Tuning a nanobody against an EthD domain protein

The target is an EthD domain-containing protein from Mycobacteriales: MSAAVLFAWSSPTSQETDAEFNQWYDTVHAPQVKEAIGTEVRLNRYLLSEPNADNAATVPRYLAVYEFSDTDVATAHAALMGAFKGRKFDMSPTIDSKAGSMQWYTPVQ

The starting binder is a nanobody of 114 residues: QVQLVETGGGLVQPGGSLRLSCTASGFTLSAKSNTWYRQAPGKQRELVAVILSGSNKPNYTDSVRGRFTISRDNTKNMVYLQMNSLKPEDTAVYYCNVPGSTSWGQGTQVTVSS

Modelled complex:
């Protein structure tokens, strides 16, 4: 099975919105991303842990790793973008809309 | 214009059941994911359950999974929360809402006490 992955970075708007952001992410957002990509998507979420204190973020930063094998990157990307354009996501005001990024990967071997 | 009304709260003994109802005016509930939140005295409001738009899949926070069931009746524009096996820690004011809304109803009090 050749897993492709989406790395999706996101942050709450502040320390105060962190708890609500994570509840929304886990119960609303991630399920809707999985629905857009396909039926077999594994998710693991990580908190950025910067060892050099000089580089530490002032607001928590999270990485969601979505793994899938039932579709390819091009199809999953198009489905995700189509879901965004089709307003299939219920967005929370607790997400910092300017802090996110996404990268798509396929296995080297 | 957009108003959410929660009903069905009350006093119940541990192990008991309650069914909460949420009605909305000014919009169609099925067009958005619908959520139940609760707020206990002195605590932050927390998400309890969601029913997703489109797919209608329910999701729950871990503390209520297996005990609470969210459902929606599109013909009546209502969302429900069936709460079974209630515990004292479920005592809170319960609110329904949609993700992204800052408008809150009055909520409905649920008190679980022996």
């Amino acid at each position: 099975m050749s897993a492709a992955v989406l790395f999706a970075w996101s942050s709450p708007t502040s320390q105060e919105t962190d708890a609500e952001f994570n509840q929304w992410y886990d119960t609303v957002h991630a399920p809707q991303v999985k629905e857009a990509i396909g039926t077999e998507v594994r998710l693991n979420r990580y908190l950025l842990s910067e060892p050099n204190a000089d580089n530490a973020a002032t607001v928590p930063r999270y990485l969601a790793v979505y793994e899938f094998s039932d579709t390819d990157v091009a199809t999953a990307h198009a489905a995700l973008m189509g879901a965004f354009k089709g307003r299939k996501f219920d967005m929370s005001p607790t997400i910092d809309s300017k802090a996110g990024s996404m990268q798509w990967y396929t296995p080297v071997q | 214009q957009v108003q959410l009304v929660e009903t069905g709260g009350g006093l119940v003994q541990p192990g008991g059941s309650l069914r909460l109802s949420c009605t909305a005016s000014g919009f169609t509930l099925s067009a958005k994911s619908n959520t139940w939140y609760r707020q206990a005295p002195g605590k932050q409001r927390e998400l309890v359950a969601v029913i997703l738009s489109g797919s209608n899949k329910p999701n729950y926070t871990d503390s209520v999974r297996g005990r609470f069931t969210i459902s929606r009746d599109n013909t009546k524009n209502m969302v429900y929360l069936q709460m079974n096996s209630l515990k004292p820690e479920d005592t809170a004011v319960y609110y329904c809402n949609v993700p992204g809304s800052t408008s809150w109803g009055q909520g409905t009090q649920v008190t679980v006490s022996s």

The site combines a helical stretch of the target (Q23, W24, T27, V28, P31, Q32 and E35) with loop residues K88, D90, M91 and P93. Numbering runs sequentially along each chain, so nanobody positions follow no antibody scheme. All structures and binding effects here are predicted, and none comes from a measurement.

At the start, the nanobody's CDR1 and CDR3 meet the target's loop at D90, while CDR2 stretches from there along the helix, and framework residue L47 rests on the target's Q23 and T27. Each mutant is built on the best design so far, called the template, and compared with it.

The first mutation is S53G, in CDR2, where the serine makes a hydrogen bond to the target's D90. Under S53G, the interface is predicted to become neither stronger nor weaker. The glycine only grazes the target's Q32 and D90, so the lost bond seems to be worth little, perhaps because water can serve both polar groups about as well. The template stays as it is.

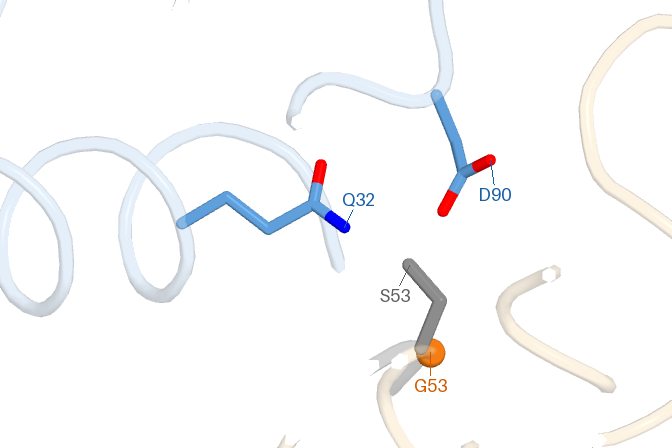
Close-up of S53G near the target's Q32 and D90, with the old side chain in gray, the new one in orange and target residues in blue. Here and below, any dashes link polar atoms that lie close in one sampled model; the text follows the consensus of the predictions, so the two can differ.

K32G removes a CDR1 lysine that makes only glancing contact with the target's D90. In this mutant, the predicted interaction is weakened, and K32 stays. The mutant cannot be placed on the target with confidence, so there are no contacts to interpret. A positive charge near the aspartate may help, or glycine may leave CDR1 too floppy.

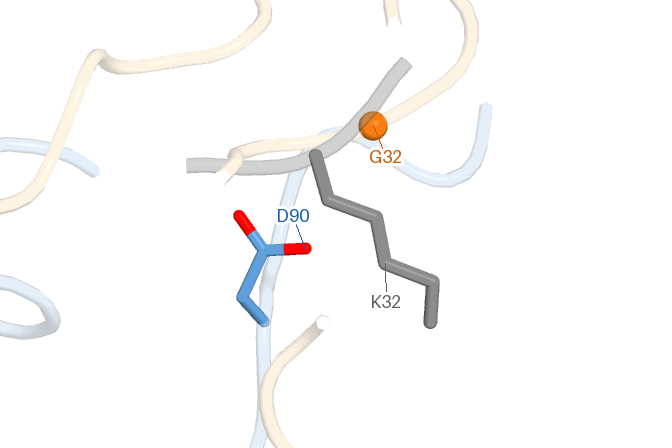
Close-up of K32G with the target's D90.

In CDR3, P99V replaces a proline that lies against the target's D90. Modelled in complex with the target, this mutant appears to be a much stronger binder. The valine keeps that contact and also reaches the target's V28, bridging loop and helix. Elsewhere, the nanobody's S53 gains a hydrogen bond to the target's Q32, while its V50 stops packing on the target's T27 and its N59 loses a hydrogen bond to that residue's backbone. The likely gain is a snug hydrophobic contact between the two valines, though removing the proline may also let CDR3 settle differently. P99V goes into the template.

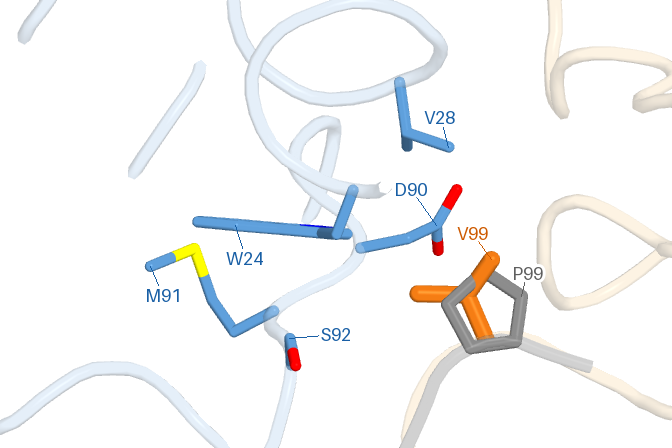
Close-up of P99V among the target's W24, V28, D90, M91 and S92.

L52I changes the shape of a CDR2 side chain that sits on the target's V28 and Q32. Under this mutation, the interface is expected to become weaker. The isoleucine touches the target's P31 and Q32 but leaves V28. The nanobody's V50 returns to the target's T27, and its S33 loses a hydrogen bond to the target's Q32. Isoleucine branches closer to the backbone than leucine, which probably suits this patch of helix less well. L52 stays.

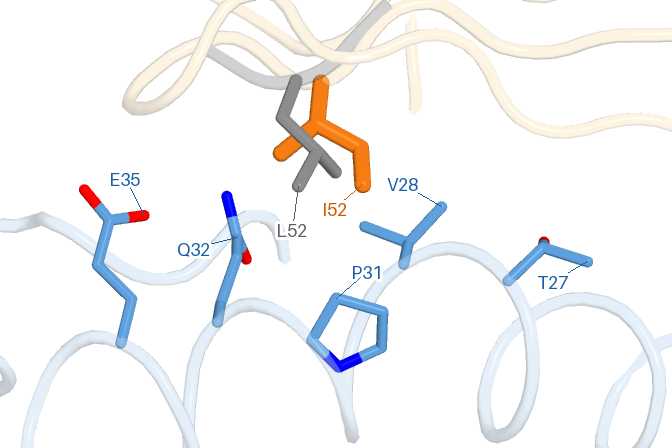
Close-up of L52I beside the target's T27, V28, P31, Q32 and E35.

V99H puts histidine in place of the CDR3 valine that contacts the target's V28 and D90. In the V99H mutant, the computed interaction is greatly weakened, and no reliable binding arrangement emerges. Without one, any explanation is tentative, but a larger, polar ring may fit poorly in a space that accepts proline and favors valine. The template keeps V99.

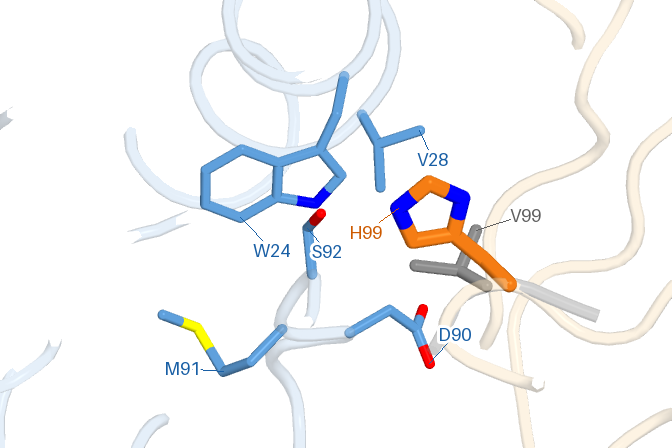
Close-up of V99H with the target's W24, V28, D90, M91 and S92.

A31S adds a hydroxyl to a CDR1 alanine that is only just in reach of the target's D90. The modelled mutant seems no different as a binder. The serine is equally peripheral, and although the nanobody's N59 regains its hydrogen bond to the backbone of the target's T27, that brings no clear benefit. Position 31 probably lies too far out to matter much, and the mutation is not kept.

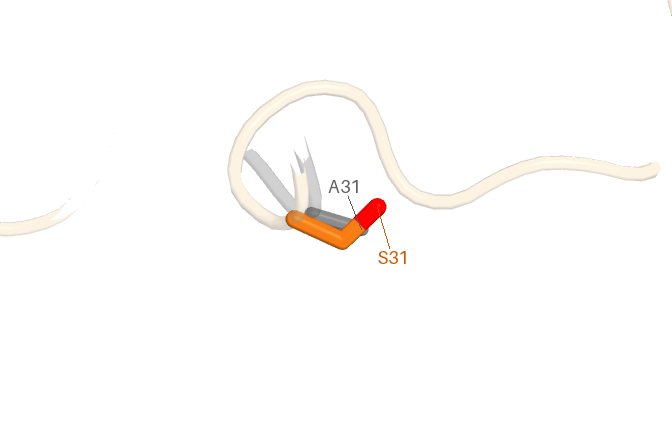
Close-up of A31S, with no target residue near enough to be drawn.

S33G removes a CDR1 side chain from the middle of the interface. This serine hydrogen bonds to the target's Q32 and D90, lies against D90, and bonds to it through its backbone as well. Under S33G, the interface is predicted to become much weaker, and the model finds no convincing placement for the nanobody. A small hydroxyl that ties the target's helix and loop together is plausibly hard to do without. S33 stays.

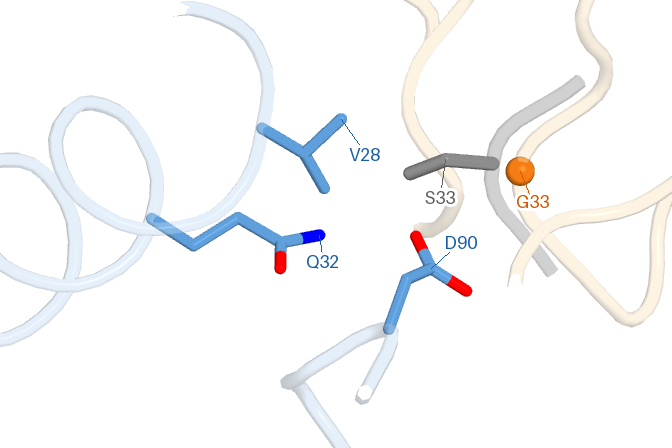
Close-up of S33G with the target's V28, Q32 and D90.

N59Y, at the far end of CDR2, replaces an asparagine that now simply rests on the target's T27. In this mutant, the predicted interaction is strengthened. The tyrosine rests on the same threonine, while the nanobody's V50 loses contact with the target's V28. With no new partner involved, the likely explanation is that a flat ring covers this part of the helix better than a small amide. N59Y joins P99V in the template.

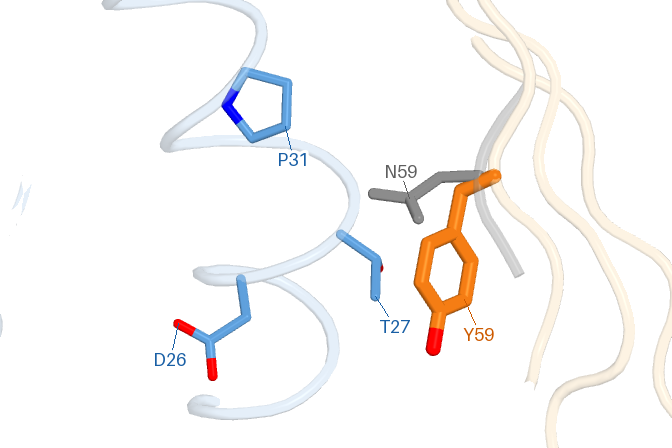
Close-up of N59Y near the target's D26, T27 and P31.

K32G is now tried on the updated template, where the lysine still just brushes the target's D90. Modelled with the target, the mutant looks like a weaker binder. This time there are contacts to read: the glycine remains at the fringe of D90, and the nanobody's L52 loses its packing on the target's Q32. That suggests an indirect role for the lysine, perhaps in holding the neighboring loops in shape. K32 is retained.

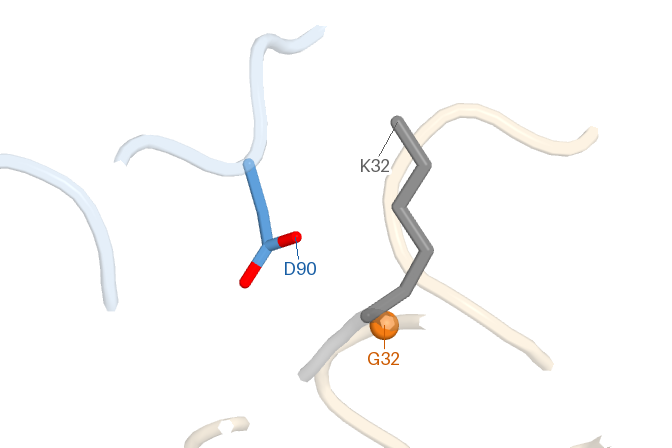
Close-up of K32G on the updated template, with the target's D90.

S53P puts proline into CDR2 in place of the serine, which now hydrogen bonds to both Q32 and D90 of the target. Under S53P, the interface is expected to become far weaker. The proline makes neither bond and hardly meets either residue. Glycine gave up the bond to D90 at no apparent cost on the starting design, so lost bonds may be only part of the story. Proline also restricts the backbone and lacks an amide hydrogen, which could distort the loop. The template is unchanged.

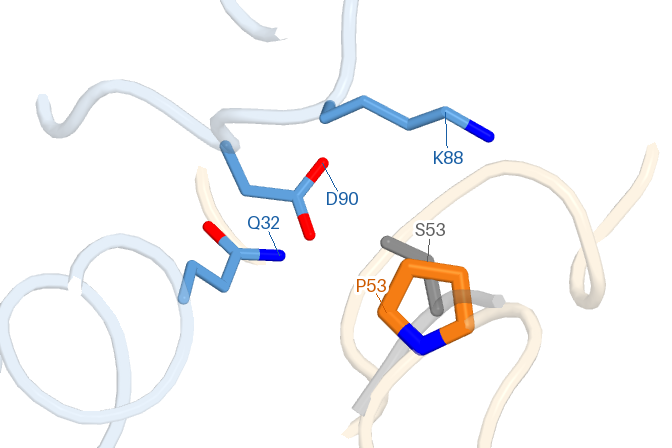
Close-up of S53P with the target's Q32, K88 and D90.

Y59L swaps the CDR2 tyrosine lying on the target's T27 for an aliphatic side chain. In the Y59L mutant, the computed interaction is sharply weakened. The leucine leaves T27 and touches the target's P31 instead. Being hydrophobic is apparently not enough here, and the reach or flat face of a ring seems to matter. The leucine is dropped.

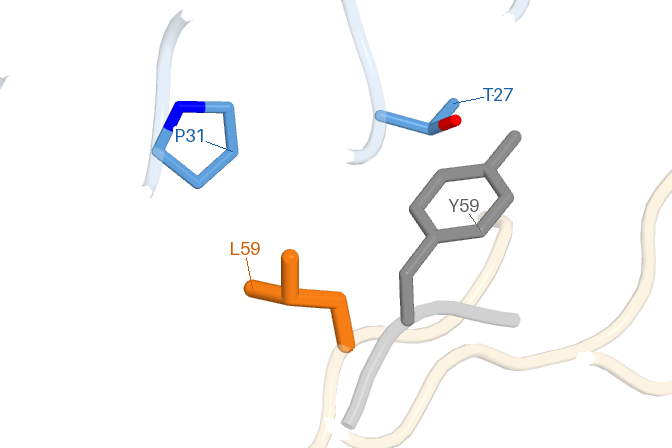
Close-up of Y59L with the target's T27 and P31.

Y59W replaces that same tyrosine on the target's T27 with a larger ring system. This mutant, modelled in the complex, appears to be a stronger binder. The tryptophan keeps T27 as its partner, and the other contacts are unchanged. Its broader face probably covers more of the helix surface, in keeping with the predicted rise from asparagine to tyrosine and the setback with leucine. The template now carries V99 and W59.

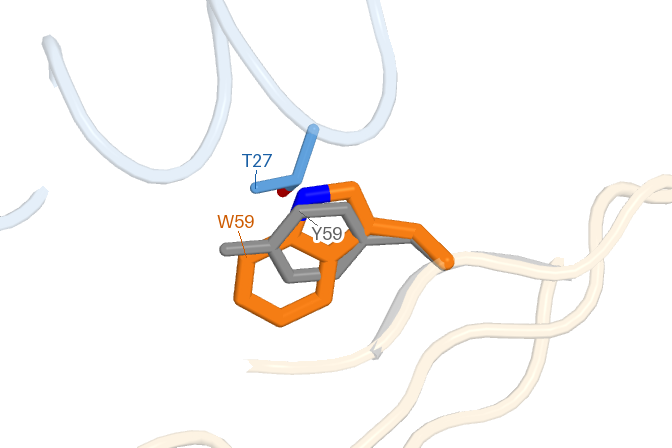
Close-up of Y59W with the target's T27.

S33G is tried on this template too, where the serine still bonds to the target's Q32 and D90 and packs against D90. Under the mutation, the predicted interface becomes much weaker. The glycine keeps only the backbone hydrogen bond to D90. Since that bond survives, the loss points to the serine's side chain, although extra flexibility may contribute. S33 is kept.

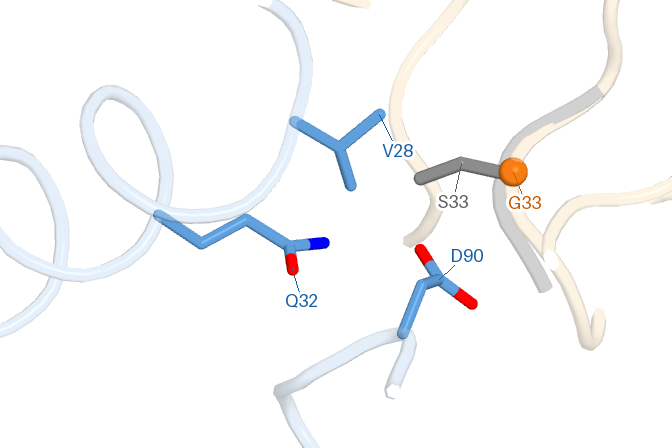
Close-up of S33G on the W59 template, with the target's V28, Q32 and D90.

S53R brings a long, positive side chain to the CDR2 position where serine bonds to the target's Q32 and D90. In this mutant, the predicted interaction is preserved at about the same strength. The arginine forms a salt bridge with the target's D90, packs against K88 and D90, and hydrogen bonds to the backbone of R87, K88 and F89. The bond to Q32 goes, however, and the nanobody's S33 no longer packs on D90. Those losses, plus the cost of pinning down a flexible, well-hydrated side chain, may cancel the gains. The template keeps S53.

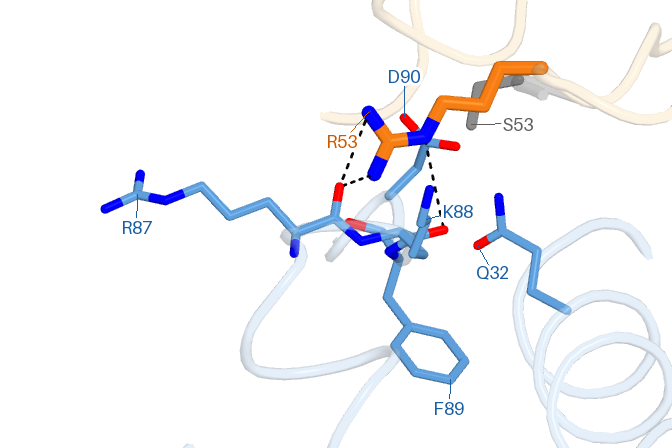
Close-up of S53R with the target's Q32, R87, K88, F89 and D90.

S55R places arginine where a CDR2 serine hydrogen bonds to the target's E35. Modelled with the target, the mutant appears to be a far weaker binder. No salt bridge forms, and the arginine bonds to E35 only through its own backbone. Nearby, the nanobody's N56 gains hydrogen bonds to the target's E35 and the backbone of P31, and its L52 shifts from the target's Q32 to P31. The bulky side chain seems to push CDR2 into a less favorable fit despite the complementary charge. S55 stays.

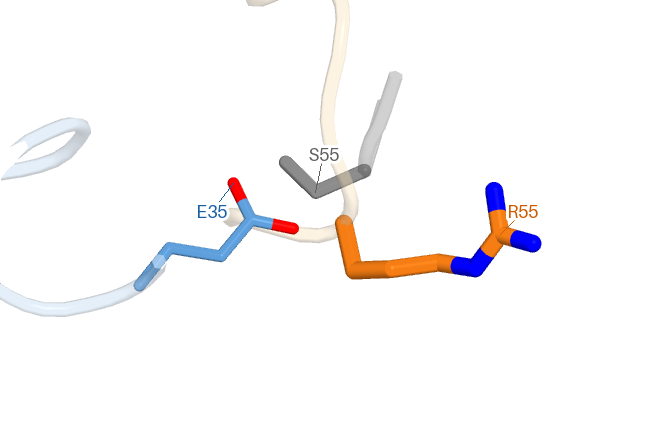
Close-up of S55R with the target's E35.

A31V enlarges the CDR1 alanine at the fringe of the target's D90. Under A31V, the interface is expected to become neither stronger nor weaker. The valine makes no more contact than alanine or serine did, which again suggests a position with little to engage. The template keeps A31.

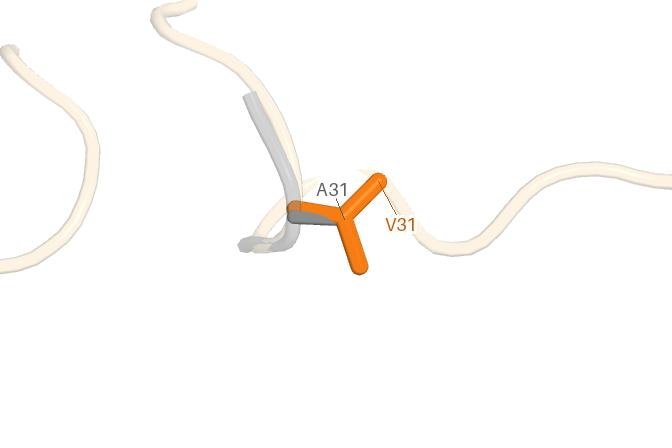
Close-up of A31V, with no target residue close enough to be shown.

G100L adds a side chain to a CDR3 glycine that lightly touches the target's M91 and P93. In this mutant, the computed interaction is greatly weakened. The leucine does pack on the target's W24, D90, M91 and S92, but the nanobody's S53 loses its bonds to the target's Q32 and D90, and its S33 stops packing on D90. The added bulk probably wedges the polar center of the interface apart, and CDR3 may also need glycine's backbone freedom. G100 is retained.

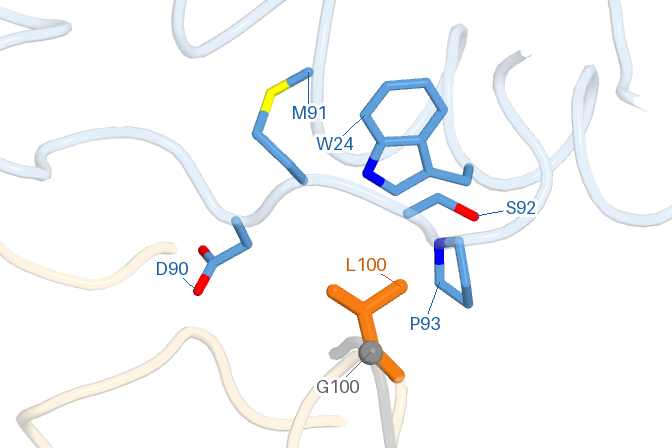
Close-up of G100L among the target's W24, D90, M91, S92 and P93.

The best design overall differs from the start by P99V and N59W, the latter reached by way of tyrosine. It is predicted to bind much more strongly than the starting nanobody, with a confidently modelled interface.

Its sequence is: QVQLVETGGGLVQPGGSLRLSCTASGFTLSAKSNTWYRQAPGKQRELVAVILSGSNKPWYTDSVRGRFTISRDNTKNMVYLQMNSLKPEDTAVYYCNVVGSTSWGQGTQVTVSS

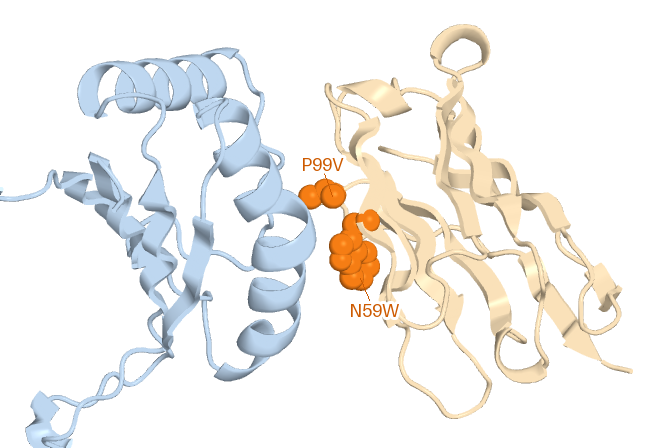
The whole final complex, with the target in pale blue, the nanobody in pale orange and the side chains that differ from the start as orange spheres.

For this target, the predictions favor a small polar center flanked by well-fitted hydrophobic contacts. At the center, the nanobody's S33 links the target's Q32 and D90, supported by S53, while S55 meets the target's E35. Around them, the models prefer a compact valine at nanobody position 99 between the target's V28 and D90, leucine at 52 on the target's V28 and Q32, and a broad aromatic ring at 59, ideally tryptophan, on the target's T27. Framework L47 also lies on the helix, though it is never varied. Position 31 tolerates serine or valine, and 53 tolerates glycine or arginine, with no predicted gain.

The predictions argue against glycine at nanobody positions 32 and 33, isoleucine at 52, proline at 53, leucine at 59, and the larger side chains tried at 55, 99 and 100. They give little reason to chase extra contacts or opposite charges for their own sake, and favor side chains that fit the target's helix while leaving the hydrogen bonds around its Q32 and D90 in place.